The target was a bacterial thioredoxin domain-containing protein.

Target sequence: MKQVFKALALTAAFVSAPVFAADTAEVGKPAPAFTLKDEAGKAHSLSEYKGKVVVLEWTNPECPFVKRHYEAKTMQNTQKGFDAKKVVWLTVDSSSTHNAKSAADWKKKEGFSQPVLLDTDGTVGKSYAAKTTPHMYVIDGEGVVRYAGAIDNDPRGKEATKVNYVQTAVDALLNGKQVATPTSEPYGCSVKYKS

Starting minibinder sequence: SRRQRRRLRSVREDFDQDFRRLDRMADQLSPRSLDPVEYMLGYAAYVLRRARRASDGDEELRRFLERQIERIEAIGERYRRLRRRRAASSQ

Co-folded model of the target and the binder:
């Protein structure tokens, strides 16, 4: 395992010059519309949440990055810190082999309450350019994407100083402020889209 | 520059060695040990994408990093195909 990362570490050192965040295709633009059913068969449209901040979390229960975050309660604790009257958290599963039963089983096992939206044909995930699980988006009350990227700066769970990008983005929006870090590079497994 | 080209060649050799190890690991792993490979592939892709973002002004480095990202994705796809075949044959 350690030897596989030697070239990657050298590459990172070689190109560690300051980086301006590149625009993701989504930040500053209207979020792609969707209507998806959750694990209980209830339909959710993005437009029904106008006036609220929406957090979208791309997920895959089989992904070790997702498993680590749910075991550590990262997503649950971040969500609990928000005013549920002002913030909606929706989880999206674009894995082509998953279904309502697998999503319901996962919710029961992990003990969380947010809906798991099923995007089995991958259409919504591709319209968002979601490339990892997790991949996070924060959408303001006007339907505009204000953050796209990782949940935090801690891809391996070993950062001494953690920054939760979703928490800071939502807090900024609820206080009428600009999002200081509007993009980050997401980390996780590739989304298992239908090929 | 000539110095950048020498560094790129050294990095390419290290990447080739690491990718061959990943391929051998994918061929030999059982379904129960597949999470470590998914974790390693995801982290590797993250590091490469960050390096690509930092490579502005060096088109050769950018293209090299893009190719390595494609290799990581290809290894991941081959690995998932092998996982599905082993799961099907073990029922």
């Amino acid at each position: 395992m350690k030897q596989v990362f030697k070239a990657l570490a050298l590459t990172a050192a070689f190109v560690s010059a300051p980086v301006f965040a590149a625009d993701t295709a989504e930040v500053g633009k209207p979020a792609p519309a969707f209507t998806l059913k959750d694990e209980a068969g209830k339909a959710h449209s993005l437009s029904e949440y106008k006036g609220k901040v929406v957090v979208l979390e791309w997920t895959n229960p089989e992904c070790p990055f997702v498993k680590r975050h749910y075991e550590a309660k990262t997503m649950q604790n971040t969500q609990k810190g928000f005013d549920a009257k002002k913030v909606v958290w929706l989880t999206v599963d674009s894995s082509s082999t998953h279904n309502a039963k697998s999503a319901a089983d996962w919710k029961k096992k992990e003990g969380f309450s947010q809906p798991v939206l099923l995007d089995t044909d991958g259409t919504v995930g591709k319209s968002y350019a979601a490339k990892t699980t997790p991949h996070m988006y924060v959408i303001d009350g006007e339907g505009v994407v204000r953050y796209a990227g990782a949940i935090d700066n801690d891809p391996r769970g070993k950062e001494a100083t953690k920054v939760n990008y979703v928490q800071t983005a939502v807090d900024a929006l609820l206080n009428g402020k600009q999002v200081a870090t509007p993009t980050s590079e997401p980390y996780g497994c590739s989304v298992k889209y239908k090929s | 520059s000539r110095r950048q080209r020498r560094r790129l060649r050294s990095v390419r050799e290290d990447f080739d060695q690491d990718f061959r190890r990943l391929d051998r690991m994918a061929d030999q792993l059982s379904p129960r040990s597949l999470d470590p490979v998914e974790y390693m592939l995801g982290y590797a892709a993250y590091v490469l994408r960050r390096a690509r973002r930092a490579s502005d002004g060096d088109e050769e480095l950018r293209r090299f990093l893009e190719r390595q990202i494609e290799r990581i994705e290809a290894i991941g796809e081959r690995y998932r195909r092998l996982r599905r075949r082993r799961a099907a044959s073990s029922q």

All structures and outcomes described here were model predictions, not experimental measurements.

The first mutant carried A54K and, computationally, bound comparably to the starting design. Ala54, in a binder loop, had only grazed target Ala17. The lysine found no lasting partner, although the binder shifted on the target, and the starting design remained the current lead.

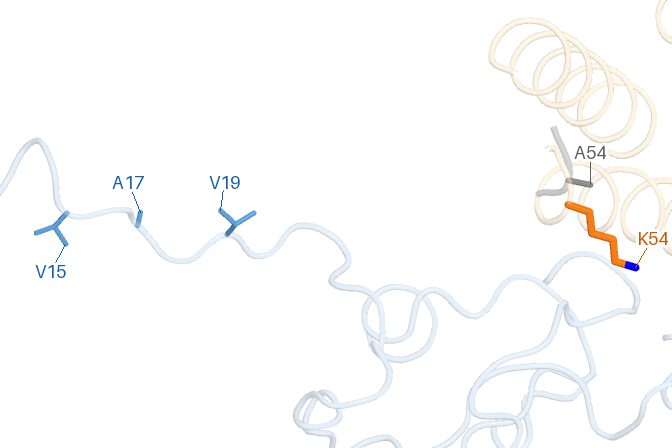
A54K near target Val15, Ala17 and Val19, with the old side chain in gray, the new one in orange and target residues in blue. Only one of the repeated predictions is pictured each time, with dashes for its possible hydrogen bonds; the description keeps to bonds found in a majority of the models.

With Y39F and D56E, the complex was predicted to be more stable, and this mutant became the current lead. Tyr39, in binder helix 2, had packed against target Pro64 and Phe65 and hydrogen-bonded to the backbone of Pro155. Phe39, lacking the hydroxyl, lay against Phe65 and Arg156 instead. The binder shifted, adding contacts from its Glu38 to target Cys189 and its Arg49 to target Lys131. Loop position 56 made no consistent contact, which suggested a larger role for Phe39, but the replacements were not separated.

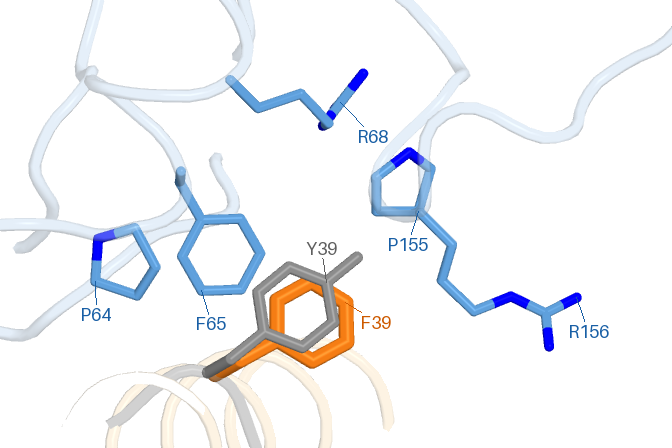
Y39F among target Pro64, Phe65, Arg68, Pro155 and Arg156.

Carrying E38M, the binder formed a weaker modelled interaction than the current lead. Glu38, in helix 2, had touched target Pro64 and Cys189 and formed a salt bridge with Lys192. Methionine kept only the Pro64 contact. Binder helix 1 gained contacts near the target's N-terminus, but these apparently could not make up for the lost charge pair.

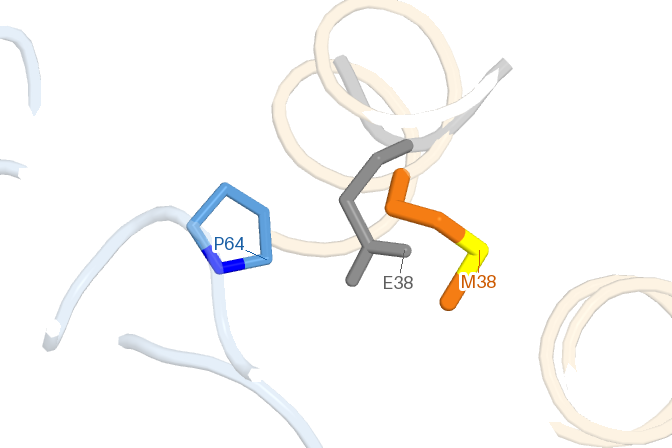
E38M beside target Pro64.

For S55P, the prediction was improved binding, and the replacement was kept. Neither residue at this loop position held the target. The binder moved, easing its Arg52 away from the like-charged target Lys131, while its Glu38 and Arg80 stopped packing against target Cys189 and Lys192, respectively. Proline restricts the backbone and may have steadied the loop in a favorable shape.

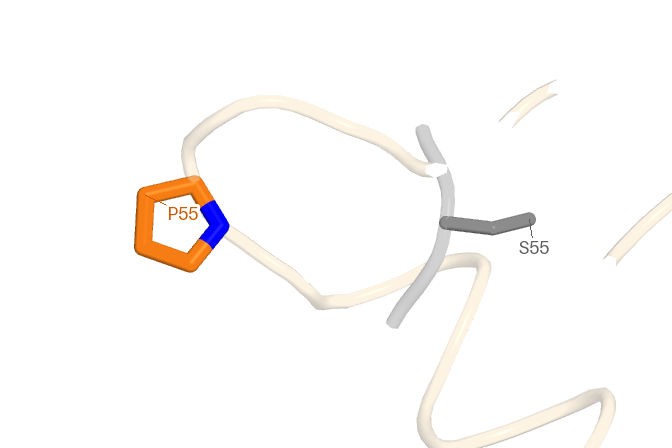
S55P, with no target residue close enough to show.

Computationally, the mutant combining F39H and Y43L bound far less favorably than the current lead. In helix 2, Phe39 had packed against target Phe65 and Arg156, and Tyr43 against Pro155 and Arg156. The binder now docked differently, with His39 touching only Phe65 and Leu43 touching Phe65, Pro155 and Arg156. A smaller polar ring and a branched side chain probably fitted this surface less well, though their effects could not be told apart.

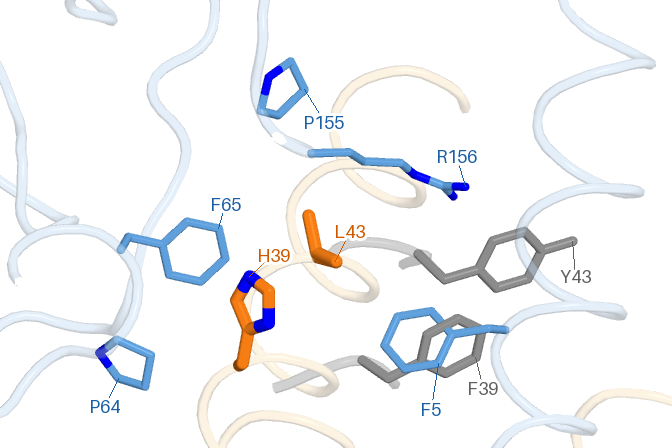
F39H and Y43L with target Pro64, Phe65, Pro155 and Arg156.

Once the binder acquired Y46L, the complex was expected to be much less stable. Tyr46, in helix 2, had stretched across target Pro155, Glu185, Pro186 and Tyr187. With leucine, the binder could no longer be placed on the target with confidence. This single replacement suggested that the broad tyrosine side chain was an anchor that a shorter aliphatic one could not supply.

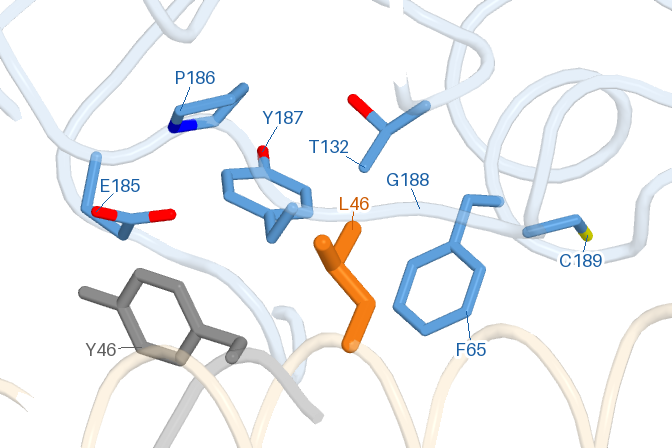
Y46L overlaid on the earlier complex, near target Phe65, Glu185, Pro186 and Tyr187.

Carrying D27P and R62K, the binder made a stronger predicted interaction and became the current lead. Position 27 in helix 1 and position 62 in helix 3 had no stable target contact before or after. Binder Phe39 gained packing against target Pro64, so the benefit may have come from a small adjustment of the fold. Neither replacement could be credited alone.

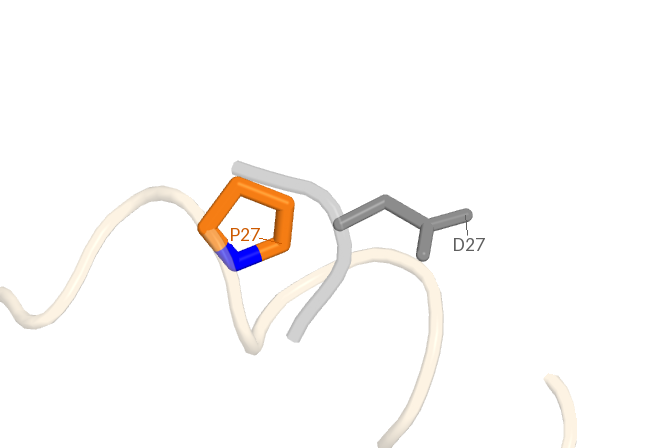
D27P, with no target residue nearby to draw.

For S33Q together with E38M, computed binding fell far below that of the current lead. In helix 2, Gln33 merely brushed target Met1, where serine had had no partner, and Met38 again gave up the salt bridge to Lys192. Helix 1 gained contacts near the target's N-terminus but lost those from Asp14 to target Arg156 and from Gln17 to target Lys158. As before, the added packing did not appear to compensate.

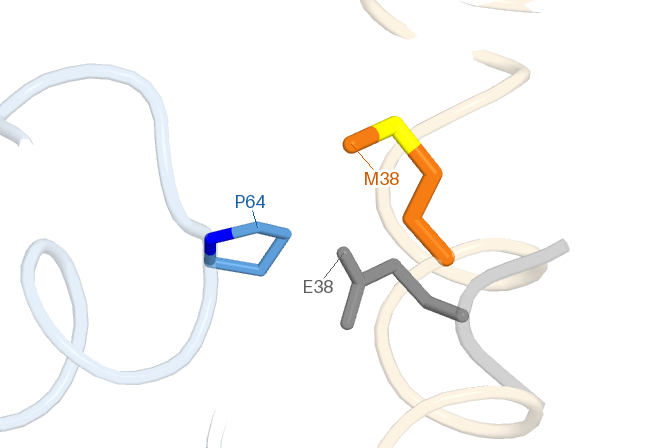
E38M in the double mutant, next to target Pro64.

Computationally, the binder with R32V and F39Y bound less favorably than the current lead. Val32, in helix 2, removed a positive charge from the vicinity of target Lys67. Tyr39 kept the packing against target Pro64, Phe65 and Arg156 and added a hydrogen bond to Arg156. Both changes looked helpful, yet binder Tyr43 lost contact with target Pro155. The result fitted a preference for phenylalanine at position 39 without establishing it.

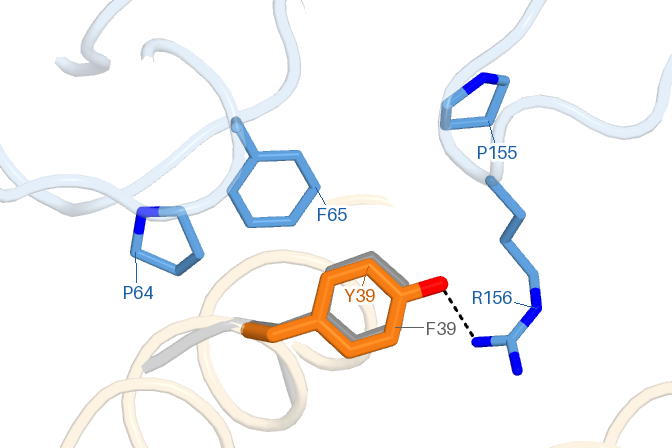
F39Y among target Pro64, Phe65, Pro155 and Arg156.

With D14L and G42N, the complex was predicted to be far less stable, and no reliable binding arrangement emerged. Asp14, in helix 1, had formed a salt bridge with target Arg156, which leucine could not do. Gly42, in helix 2, had lightly touched target Phe65 and Gly188, where an asparagine side chain may have lacked room. Either replacement could have been responsible.

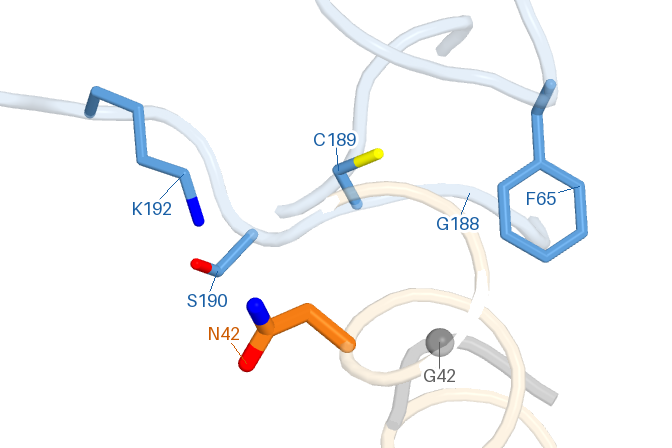
G42N overlaid on the earlier complex, near target Phe65, Gly188, Cys189 and Lys192.

Carrying E38K and R50Y, the binder formed a much weaker modelled interaction than the current lead. The charge reversal at position 38 removed its contacts with target Pro64 and Lys192. In a different docking arrangement, Tyr50 of helix 2 lay against Lys192, whereas Arg50 had lain against Glu185. Repulsion between Lys38 and Lys192 plausibly contributed to the move.

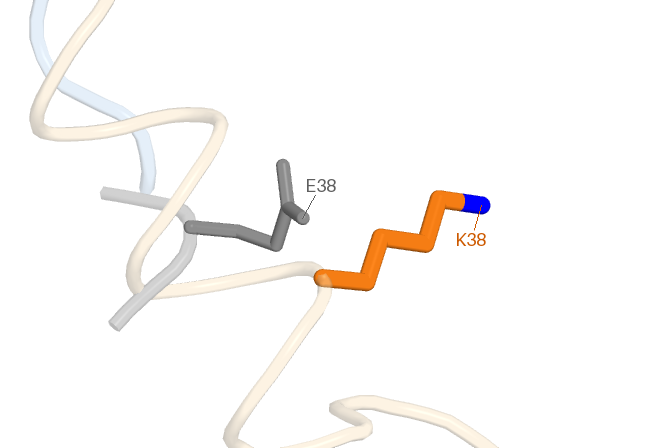
E38K, with no target residue within drawing range.

For D35L, the prediction was weakened binding. Leu35, in helix 2, touched target Pro64 and Lys67 but could not reproduce the aspartate's salt bridge to Lys67. The binder shifted toward contacts with the target's N-terminal segment, and its Asp14 and Gln17 released target Arg156 and Lys158. The negative charge had probably helped to hold it in register.

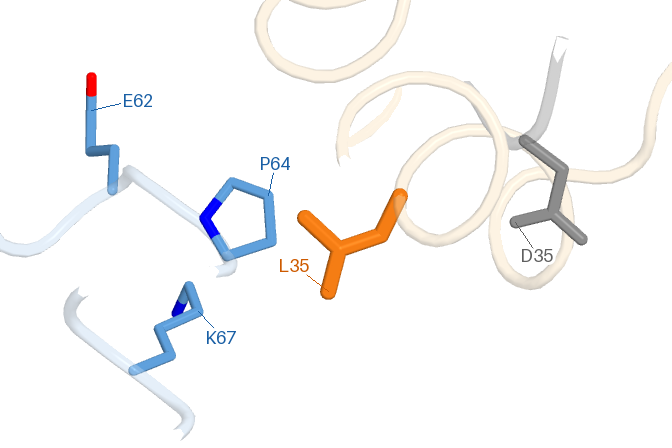
D35L beside target Glu62, Pro64 and Lys67.

Computationally, the S30I mutant bound far less favorably than the current lead. Neither side chain in this loop engaged the target, but binder Gln17, Phe39 and Tyr43 lost contacts with target Lys158, Pro64 and Pro155, respectively. No direct contact explained this. Serine often caps the start of a helix, and a bulky isoleucine may have disturbed the turn into helix 2.

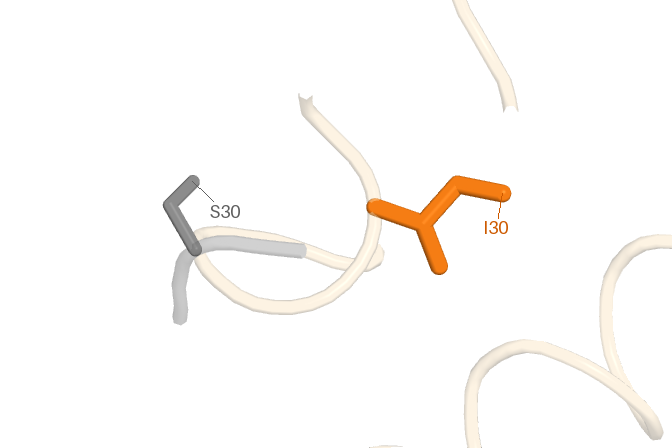
S30I, with no target residue close enough to show.

Given D14A and R49N, the complex was expected to be less stable. Ala14 only skimmed target Arg156, without the salt bridge. Arg49, in helix 2, had paired with target Glu185, hydrogen-bonded to the backbone of Pro186 and packed against the like-charged Lys131. Asn49 retained only packing and a hydrogen bond with Glu185. Binder Gln17 and Phe39 also lost their contacts with target Lys158 and Pro64. The missing charge pairs were a likely cause, in unknown proportion.

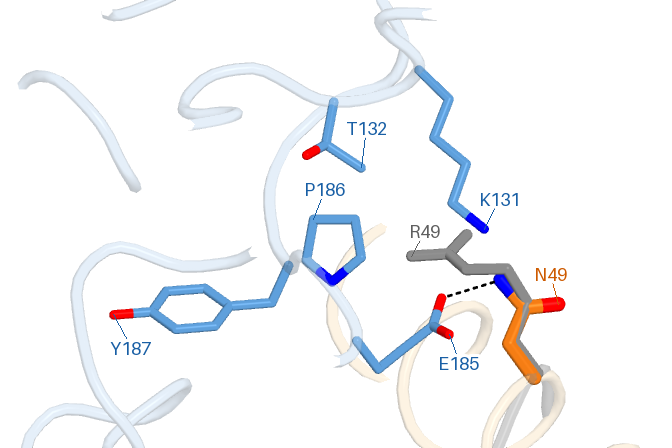
R49N near target Lys131, Thr132, Glu185, Pro186 and Tyr187.

Carrying F15L, the binder made a weaker predicted interaction than the current lead. Position 15, in helix 1, had no persistent target contact with either side chain, but binder Tyr43 slipped off target Pro155. The phenylalanine may have supported the packing of the binder's own helices.

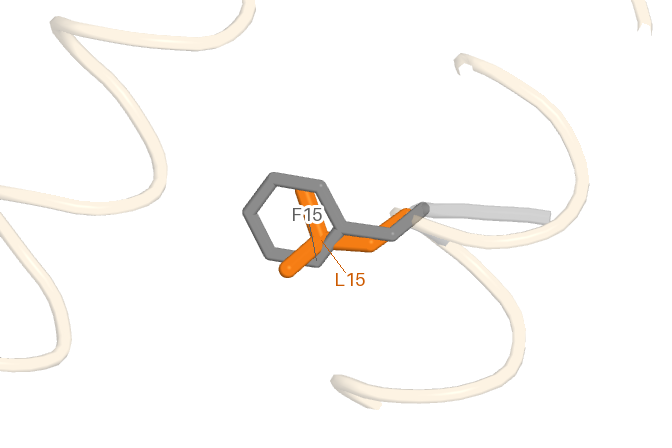
F15L, with no target residue nearby to draw.

For R49F with R50V, computed binding dropped sharply. Both arginines had contacted target Glu185, and Arg49 had also reached Lys131 and Pro186. Neither hydrophobic replacement kept a hold on the target, and the binder shifted. This part of the surface appeared to need polar, preferably positive, partners.

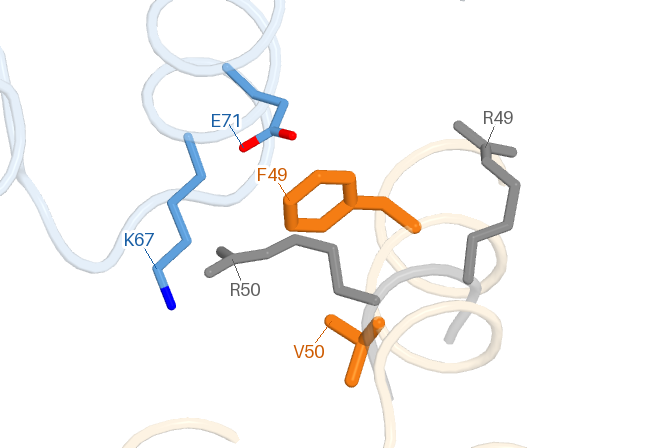
R49F and R50V, shown with target Lys67 and Glu71.

The best design overall was therefore the current lead, carrying D27P, Y39F, S55P, D56E and R62K. It was predicted to bind far better than the starting design, with a confidently modelled interface.

Final sequence: SRRQRRRLRSVREDFDQDFRRLDRMAPQLSPRSLDPVEFMLGYAAYVLRRARRAPEGDEELKRFLERQIERIEAIGERYRRLRRRRAASSQ

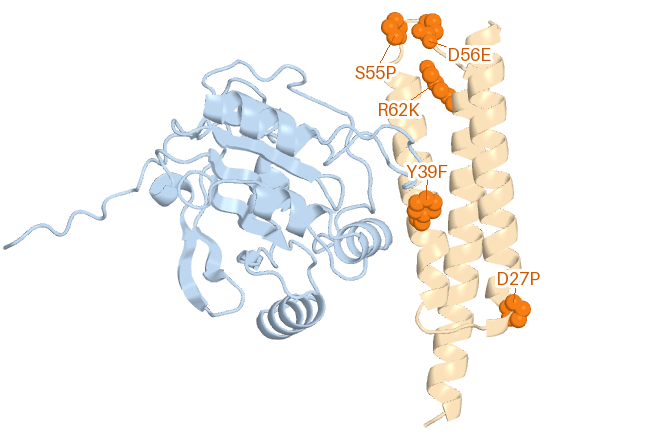
The final complex, with the target in pale blue, the binder in pale orange and the side chains that differ from the start as orange spheres.

The predictions favored an aromatic face on binder helix 2. Phe39 covered target Pro64, Phe65 and Arg156, Tyr43 lay against Pro155 and Arg156, and Tyr46 spanned Pro155, Glu185 and Tyr187. The evidence was clearest for Tyr46. Glycine at position 42 probably allowed this face to approach closely.

Around it, the predictions favored complementary charges. Binder Asp35 and Glu38 paired with target Lys67 and Lys192, and each outperformed a hydrophobic replacement tested alone. Binder Asp14 and Asp18 paired with target Arg156, and Gln17 hydrogen-bonded to Lys158. Binder Arg49 and Arg53 formed salt bridges with target Glu185, with Arg50 packed alongside.

The changes to avoid, by these predictions, were shrinking the aromatic side chains, neutralizing or reversing the paired charges, and trading them for contacts with the target's N-terminal segment. Positions away from the interface also mattered: the predictions favored keeping Phe15 and Ser30, and favored proline in the loop at position 55.